Student: The target is the PTS ascorbate transporter subunit IIB from Actinomycetes bacterium.

Target sequence: MRIYCVCGAGIGTSVILARNAQKVLSELGIAADVTAVAMANLGQLPAAQLILATKDVAEDLILTNSEIVVLKSALDLPELKNALTAALS

Starting antibody Fv: VH: EVKLVESGGGLVKPGGSLKLSCAASGFSLSINHMSWIRQTPEKRLEWVATILALSGKTYYPDSVKGRFTISKDNARNTLYLQMSSLRSGDTALYYCTRDVDYDTEERVWGQGTTVTVSS VL: DVLMTQTPLSLPVSLGDQASISCRSSQSLLTKIGVNLLEWYLQKPGQSPKLLIYKASNRLSGVPDRFSGSGSGTDFTLKISRVEAEDLGVYYCFQDLNNRDTFGSGTKLEIK

Co-folded model of the target and the binder:
Amino acid sequence: MRIYCVCGAGIGTSVILARNAQKVLSELGIAADVTAVAMANLGQLPAAQLILATKDVAEDLILTNSEIVVLKSALDLPELKNALTAALS
Amino acid sequence: EVKLVESGGGLVKPGGSLKLSCAASGFSLSINHMSWIRQTPEKRLEWVATILALSGKTYYPDSVKGRFTISKDNARNTLYLQMSSLRSGDTALYYCTRDVDYDTEERVWGQGTTVTVSS
Amino acid sequence: DVLMTQTPLSLPVSLGDQASISCRSSQSLLTKIGVNLLEWYLQKPGQSPKLLIYKASNRLSGVPDRFSGSGSGTDFTLKISRVEAEDLGVYYCFQDLNNRDTFGSGTKLEIK
Repeated sequence: MRIYCVCGAGIGTSVILARNAQKVLSELGIAADVTAVAMANLGQLPAAQLILATKDVAEDLILTNSEIVVLKSALDLPELKNALTAALS
Repeated sequence: EVKLVESGGGLVKPGGSLKLSCAASGFSLSINHMSWIRQTPEKRLEWVATILALSGKTYYPDSVKGRFTISKDNARNTLYLQMSSLRSGDTALYYCTRDVDYDTEERVWGQGTTVTVSS
Repeated sequence: DVLMTQTPLSLPVSLGDQASISCRSSQSLLTKIGVNLLEWYLQKPGQSPKLLIYKASNRLSGVPDRFSGSGSGTDFTLKISRVEAEDLGVYYCFQDLNNRDTFGSGTKLEIK
């Protein structure tokens, strides 16, 4: 399973989100390839099953081959855990 | 190794119902978007249903919405299409597809199963 | 829904000819991330359709470089630089914007 993390606040925030997502996925026992991605590079990458996106960029992510989870904050671990649990049940 | 096998096609009267099955092997339906696409006798390709891998959200064109239901059984790795209120215009070869390979971008098609709606 | 208009409907050729097929959409297929959600398929007699081109211009692995896709927004073209016998069949353009997919009507590439 491939997952991309995309934030409007820049690549540094995307890296933090990706690290947090990997931590949550490990706690859930889910194997995935989690990568921080700049918005500008997304169209050149292979399709992912899931995109974790902050609200500020989510409306611009019209990709037919990925499902999108929208987060209010890249830093809120409880929000992230709830969102990943719901999406990957 | 990736394989899709459709079944359940046949002859049915207008207004009738039919349930198609698609047995998938070599990949999991739980992480792949799946669709039904039909080919009419005139050789037109028409998309008829999609189910998203994770959310299970479903999408239909207006021509079949309310009459067709796509579903899946992840435990059996099997996709279904329940068709009702069938019309002569629904006569087609029905393909099951895995919509995208996440490494190659390829869409995978089965061999199809034929549905004929005739009096 | 997005209407896909494909021309010509029939394209007779001699082997070695150049072939060109047009597809027009009623709405732009260009997304805000710069991707055109347009694909080209070939269906040979007795076979299921096979993907050739995705994102308007990307050849699927194993597709010969004599196939090229171009265009953006609403106008798209598939070109075959030198038609070979294995290229004969029906070509379809396809869009999947907003999970409401549509195909073009098809172009039959055949020997004149």

Tutor: Every structure and outcome here is computed rather than measured, with each verdict resting on a predicted interface.

Student: I number each chain sequentially, marking the antibody's heavy and light chains H: and L: and leaving target residues unprefixed. What happens with H:leucine 54 to glutamate plus L:isoleucine 33 to threonine?

Tutor: H:Leu54, in CDR-H2, rests against Leu50, Glu67 and Leu88, and its backbone hydrogen-bonds to Glu67. L:Ile33, in CDR-L1, meets Met39, Leu42 and Leu63. The candidate scores far below the starting design, which remains the incumbent, and has no reliable placement. Both swaps put polar groups against greasy surfaces, but this pair cannot separate their effects.

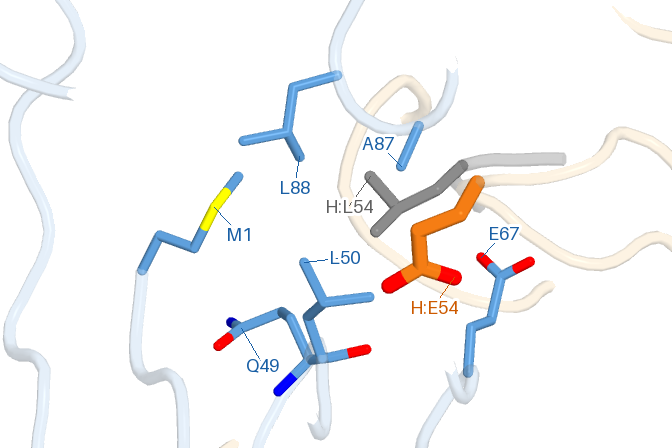
H:leucine 54 to glutamate, overlaid on the earlier pose near Leu50, Glu67 and Leu88, with the old side chain gray, the new orange and target residues blue. These views use one predicted model apiece and draw its polar contacts as dashes; the text goes by what most predictions agree on, which may be fewer bonds.

Student: What about L:asparagine 98 to serine, in CDR-L3?

Tutor: L:Asn98 only grazes Ile62 and Thr64. The candidate scores about level with the incumbent, which stays. Serine brushes the same residues, suggesting that this position contributes little.

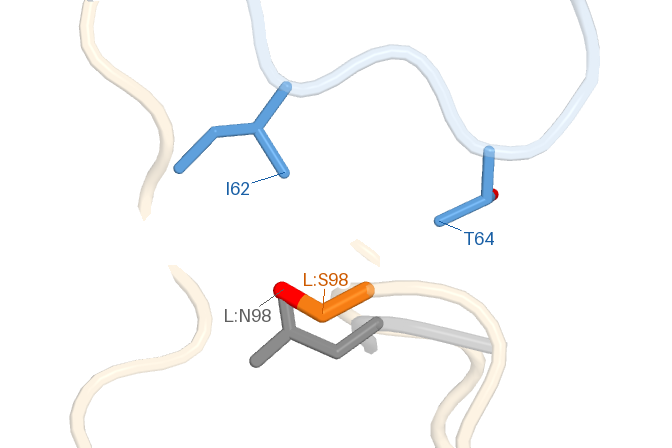
L:asparagine 98 to serine, beside Ile62 and Thr64.

Student: And H:tyrosine 102 to leucine, in CDR-H3?

Tutor: H:Tyr102 lies against Ala47, Ala48 and Gln49. Its backbone hydrogen-bonds to Arg2, and its side chain to the backbone of Asn65. The swap is expected to hurt. Leucine keeps the packing but loses those bonds, so hydrophobic contact alone seems insufficient.

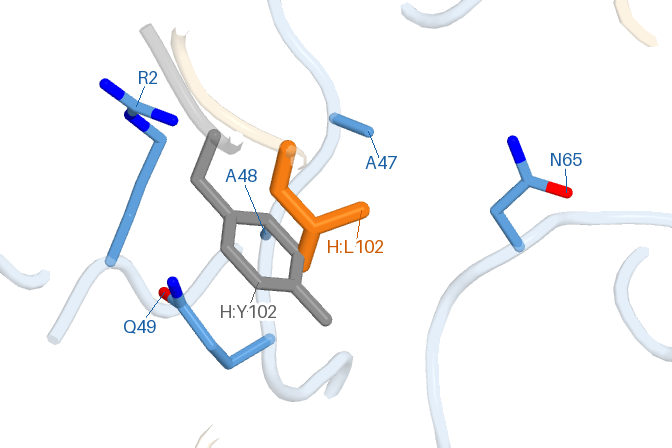
H:tyrosine 102 to leucine, with Arg2, Ala47, Ala48, Gln49 and Asn65.

Student: Suppose that side chain goes altogether, with H:tyrosine 102 to glycine?

Tutor: That removes the ring covering Ala47 through Gln49 and the hydroxyl reaching Asn65. The candidate underperforms in silico. Glycine merely skims Arg2, Pro46 and Ala47, and H:Glu105 loses its bond to the Ala47 backbone. The loop probably loses an anchor while gaining flexibility.

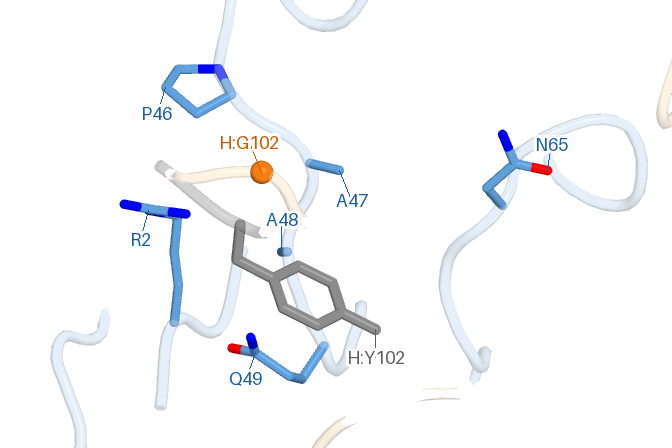
H:tyrosine 102 to glycine, near Arg2, Pro46, Ala47 and Asn65.

Student: In the same loop, how does H:valine 100 to proline fare?

Tutor: H:Val100 sits against Asn65. This swap is computed to be strongly unfavorable, and the complex has no dependable arrangement. Proline restricts the backbone and removes its amide hydrogen, which may distort CDR-H3.

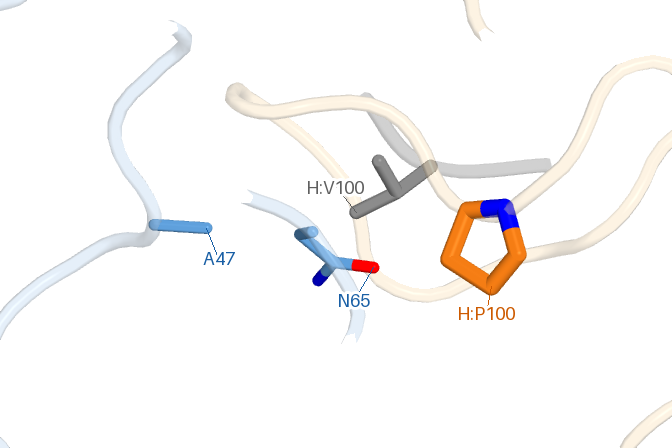
H:valine 100 to proline, near Ala47 and Asn65.

Student: What does H:leucine 54 to glutamate do alone?

Tutor: The leucine contacts Leu50, Glu67 and Leu88. Its replacement scores far below the incumbent, again with no trustworthy pose. A carboxylate would likely be poorly solvated among leucines and repelled by Glu67. This swap suffices to explain the first candidate's result, leaving the threonine's effect unknown.

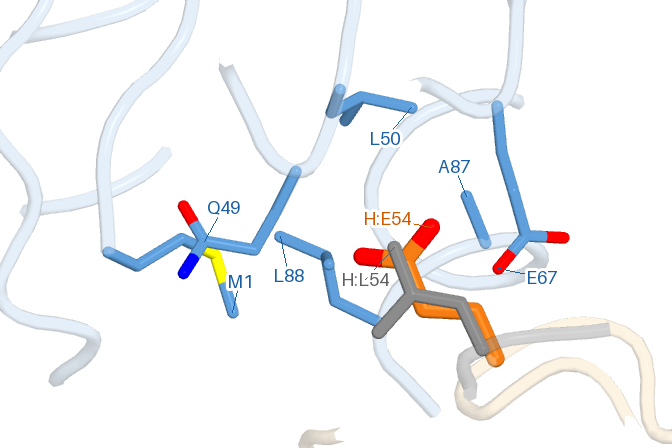
H:leucine 54 to glutamate, superimposed on the earlier pose beside Leu50, Glu67 and Leu88.

Student: How about L:threonine 31 to isoleucine, in CDR-L1?

Tutor: L:Thr31 leans on Ile62. The swap is expected to hurt. Isoleucine loses that contact and only brushes Leu63 and Thr64. H:His33 and L:Asp96 gain hydrogen bonds with Asn65, but H:Tyr102 loses its own, and heavy-chain packing there loosens. The larger side chain may nudge this target loop out of register.

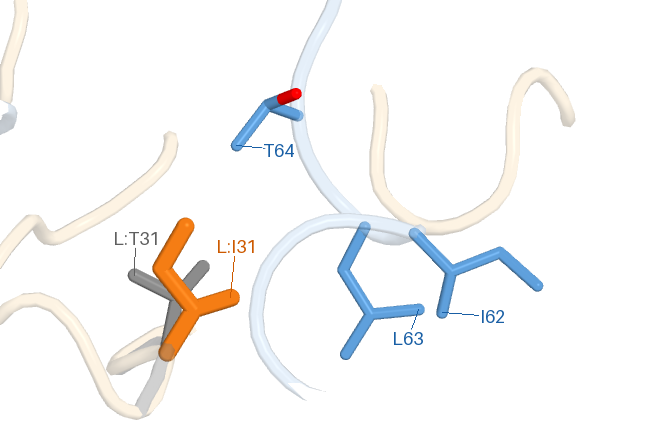
L:threonine 31 to isoleucine, with Ile62, Leu63 and Thr64.

Student: What if we take H:leucine 54 to tyrosine?

Tutor: That puts a hydroxyl-bearing ring where leucine meets Leu50, Glu67 and Leu88. The candidate underperforms badly in silico. Without a credible pose, contacts cannot explain why, though burying a hydroxyl among leucines could be costly.

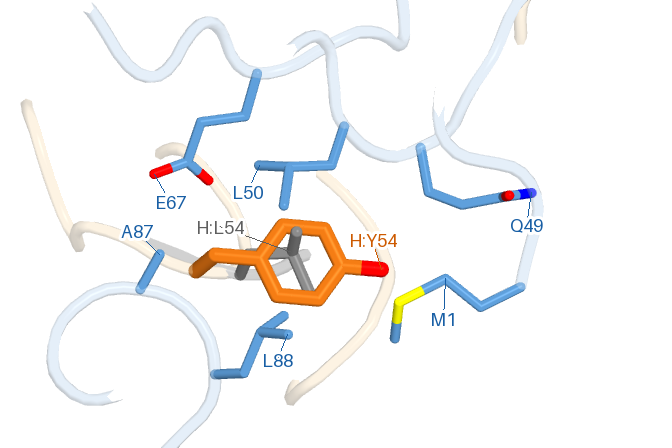
H:leucine 54 to tyrosine, near Leu50, Glu67 and Leu88.

Student: And L:isoleucine 33 to asparagine?

Tutor: L:Ile33 nestles against Met39, Leu42 and Leu63. This candidate scores below the incumbent. Asparagine makes only glancing contact with Met39, Gly43 and the stretch from Asp60 to Leu63. A polar amide is probably a poor match for this hydrophobic patch.

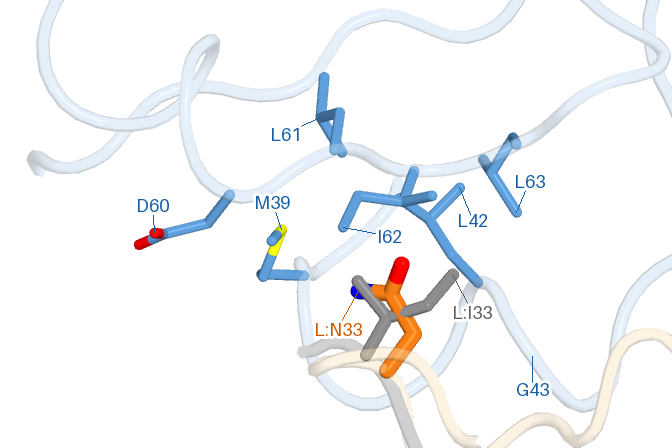
L:isoleucine 33 to asparagine, among Met39, Leu42, Gly43 and Leu63.

Student: Over in CDR-H1, what about H:histidine 33 to leucine?

Tutor: H:His33 lies against Asn65 and Glu67. The swap is expected to hurt greatly, and no convincing pose emerges. Those polar neighbors plausibly suit a flat ring that can hydrogen-bond better than a branched hydrocarbon.

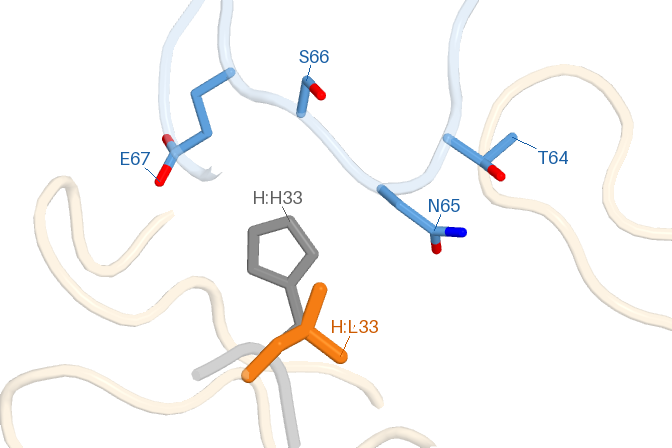
H:histidine 33 to leucine, overlaid on the earlier pose beside Asn65 and Glu67.

Student: How does H:leucine 54 to phenylalanine compare?

Tutor: The starting point is again leucine against Leu50, Glu67 and Leu88. This candidate outperforms the incumbent in silico and replaces it. H:Phe54 keeps those contacts and the backbone bond, and extends to Gln49 and Ala87. The H:Ala53 backbone also bonds to Glu67, though L:Ile33 slips off Leu42. Given the glutamate and tyrosine results, the site seems to welcome extra bulk if it is nonpolar.

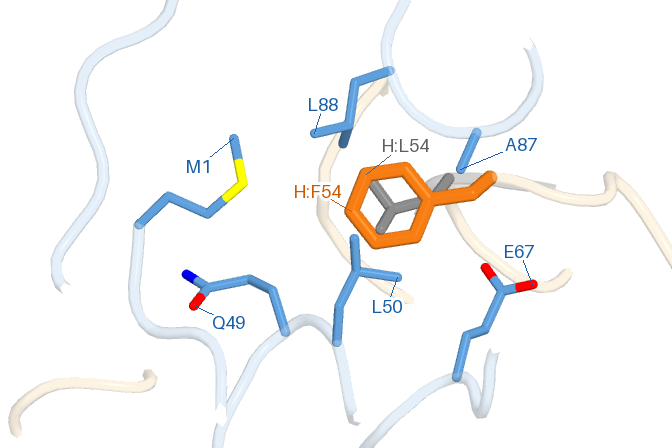
H:leucine 54 to phenylalanine, with Gln49, Leu50, Glu67, Ala87 and Leu88.

Student: With H:Phe54 in place, what about L:isoleucine 33 to phenylalanine?

Tutor: L:Ile33 now touches Met39 and Leu63. The swap is computed to be highly unfavorable. The ring reaches Met39, Leu42, Leu61 and Thr64, but gives up Leu63, and L:Thr31 loses Ile62. Shape apparently matters alongside hydrophobicity, and the ring may displace the loop.

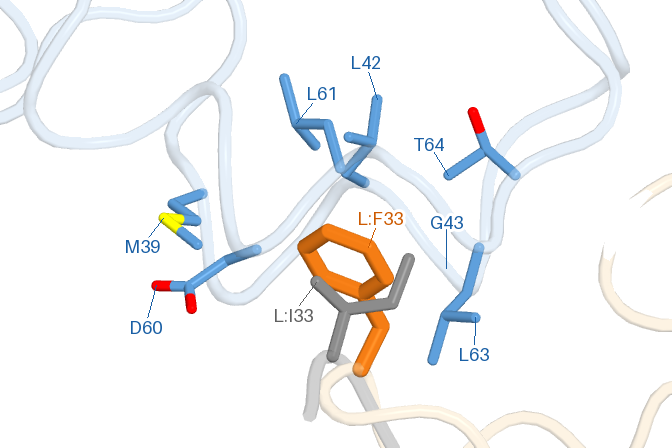
L:isoleucine 33 to phenylalanine, among Met39, Leu42, Leu61, Leu63 and Thr64.

Student: And H:tyrosine 102 to tryptophan?

Tutor: The tyrosine covers Ala47 through Gln49 and bonds to Arg2 and the Asn65 backbone. The candidate scores far below the incumbent. Tryptophan keeps the packing and the Arg2 bond and touches Asn65, but the bond to that backbone passes to H:His33. L:Lys55 also loses a bond to the Leu45 backbone. The missing hydroxyl and added bulk may both matter, though the contacts hardly explain so large a drop.

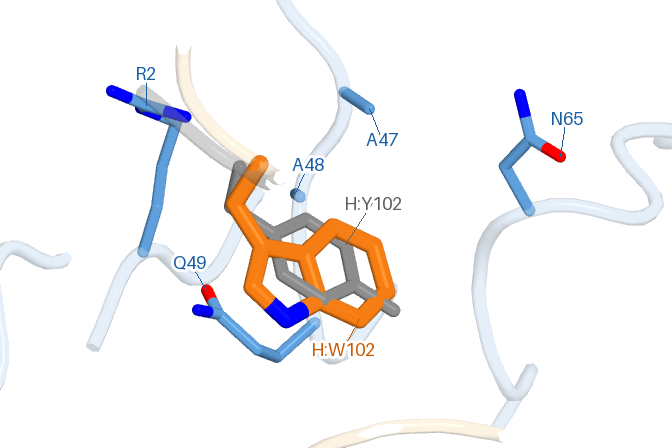
H:tyrosine 102 to tryptophan, with Arg2, Ala47, Ala48, Gln49 and Asn65.

Student: What comes of H:serine 55 to lysine, in CDR-H2?

Tutor: H:Ser55 hydrogen-bonds to Glu67 through both backbone and side chain. The swap is expected to hurt. Lysine forms no salt bridge with Glu67, losing those bonds and settling against Ala86, while H:Phe54 loses Ala87. A short, well-placed donor seems more useful here than an opposite charge.

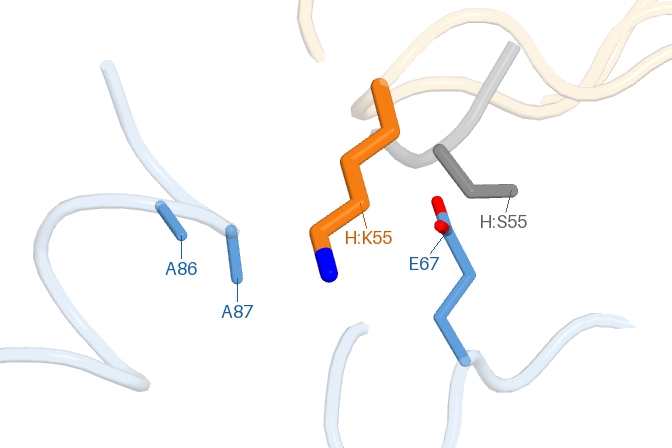
H:serine 55 to lysine, near Glu67, Ala86 and Ala87.

Student: How about H:valine 100 to histidine?

Tutor: The valine's only steady contact is Asn65. This swap is computed to be favorable, making the candidate the new incumbent. H:His100 keeps that contact, hydrogen-bonds to Asn65 and reaches Ala47. H:Tyr102 now also presses on Asn65, and L:Leu37 on Thr64, although H:Glu105 loses its Ala47 bond. Histidine probably adds reach and a polar partner without constraining the backbone as proline does.

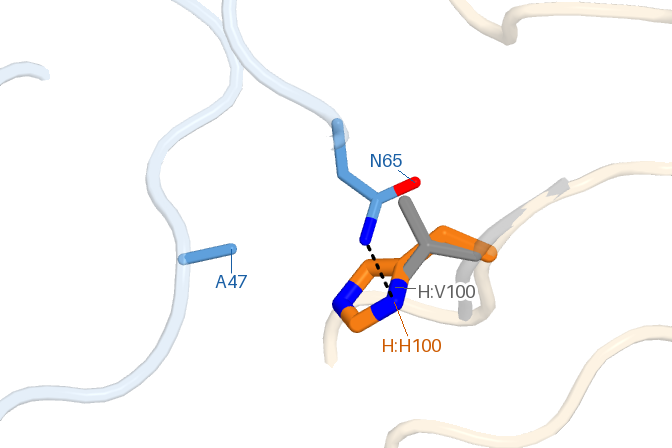
H:valine 100 to histidine, beside Ala47 and Asn65.

Student: In CDR-L3, what about L:leucine 97 to tyrosine together with L:asparagine 98 to aspartate?

Tutor: L:Leu97 scarcely reaches Ile62, and L:Asn98 now has no consistent target contact. The candidate scores above the incumbent, so both swaps carry forward. L:Tyr97 rests on Ile62, L:Asp98 just brushes it, and H:Phe54 gains contact with Met1. A ring covering Ile62 is a plausible reason, but neither swap is tested alone.

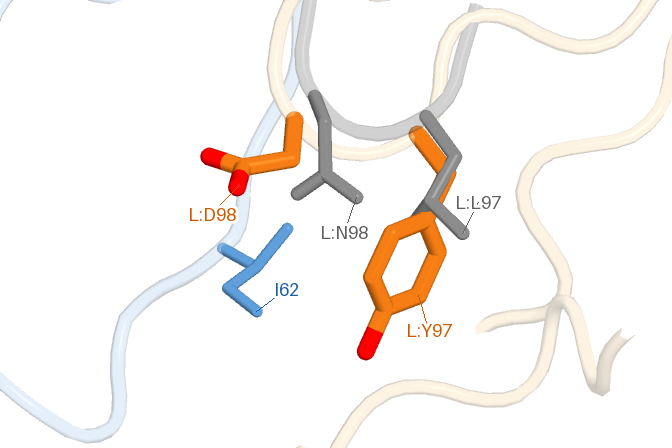
L:leucine 97 to tyrosine and L:asparagine 98 to aspartate, beside Ile62.

Student: What does H:tyrosine 102 to phenylalanine do?

Tutor: H:Tyr102 now packs against Ala47, Ala48, Gln49 and Asn65, still bonding to Arg2 and the Asn65 backbone. The candidate underperforms in silico. Phenylalanine preserves the packing but loses those bonds, and H:His100 lets go of Ala47 and Asn65. New links from H:His33 to Asn65 and H:Asp103 to Arg2 evidently fail to compensate. The hydroxyl likely helps organize this region.

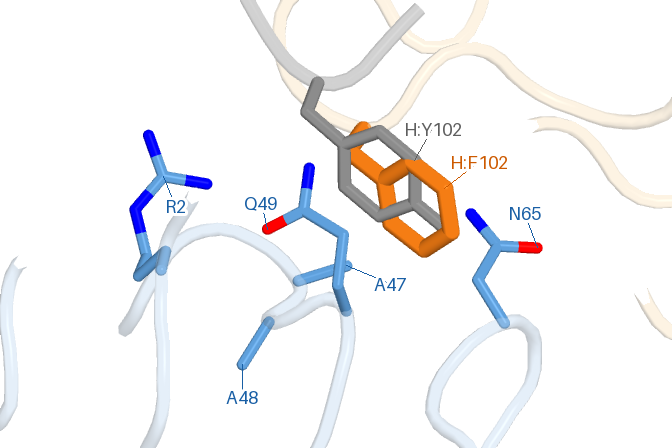
H:tyrosine 102 to phenylalanine, with Arg2, Ala47, Ala48, Gln49 and Asn65.

Student: And H:phenylalanine 54 to tyrosine combined with H:tyrosine 102 to phenylalanine?

Tutor: H:Phe54 touches Met1, Gln49, Leu50, Glu67 and Leu88, while H:Tyr102 spans Ala47 through Gln49 and bonds to Arg2 and Asn65. The pair is computed to be unfavorable, so the incumbent stands. H:Tyr54 takes up a defined position this time but loses Leu50, and H:Ala53 loses its Glu67 bond. H:Phe102 keeps the Arg2 bond, yet neither it nor H:His100 bonds to Asn65. Since H:Phe102 alone already scores lower, the share due to H:Tyr54 is unclear.

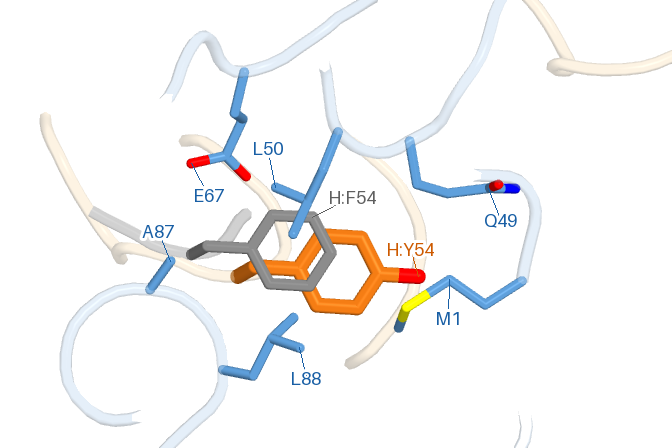
H:phenylalanine 54 to tyrosine, with Met1, Gln49, Leu50, Glu67 and Leu88.

Student: Which design comes out best overall?

Tutor: The one carrying H:Phe54, H:His100, L:Tyr97 and L:Asp98. It scores far above the start, and its interface is predicted with confidence.

Final sequence: VH: EVKLVESGGGLVKPGGSLKLSCAASGFSLSINHMSWIRQTPEKRLEWVATILAFSGKTYYPDSVKGRFTISKDNARNTLYLQMSSLRSGDTALYYCTRDHDYDTEERVWGQGTTVTVSS VL: DVLMTQTPLSLPVSLGDQASISCRSSQSLLTKIGVNLLEWYLQKPGQSPKLLIYKASNRLSGVPDRFSGSGSGTDFTLKISRVEAEDLGVYYCFQDYDNRDTFGSGTKLEIK

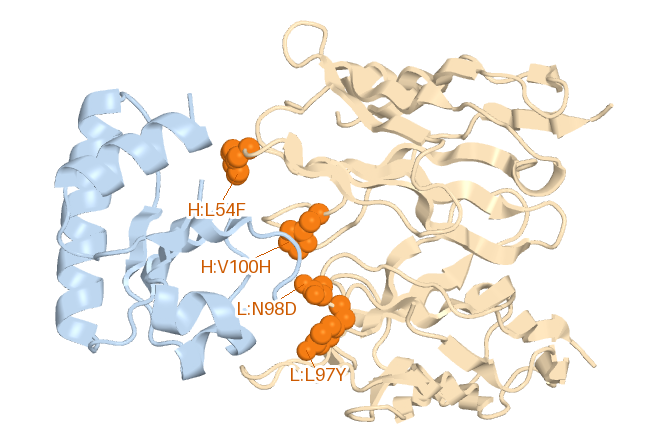
The whole final complex, with the target pale blue, the binder pale orange and side chains that differ from the start as orange spheres.

Student: So what does this target want from a binder?

Tutor: Around Glu67, the predictions favor a nonpolar ring at H:54 against Leu50 and Leu88, with the CDR-H2 backbone and a small serine at H:55 supplying hydrogen bonds. Around Asn65, they favor rings that can also hydrogen-bond: histidine at H:33 and H:100, and tyrosine at H:102, which outscores every replacement tried.

On the light chain, they favor a compact hydrophobe at L:33 for Met39, Leu42 and Leu63, and threonine at L:31 beside Ile62. Tyrosine at L:97 with aspartate at L:98 is favored as a pair. L:Lys32 forms a salt bridge with Asp60, though its importance is untested.

The predictions argue against an acid or hydroxyl at H:54, lysine at H:55, leucine at H:33, proline at H:100, isoleucine at L:31, and an amide or bulky ring at L:33. Added size appears to pay only where it preserves the neighboring packing and the hydrogen bonds to Asn65 and Glu67.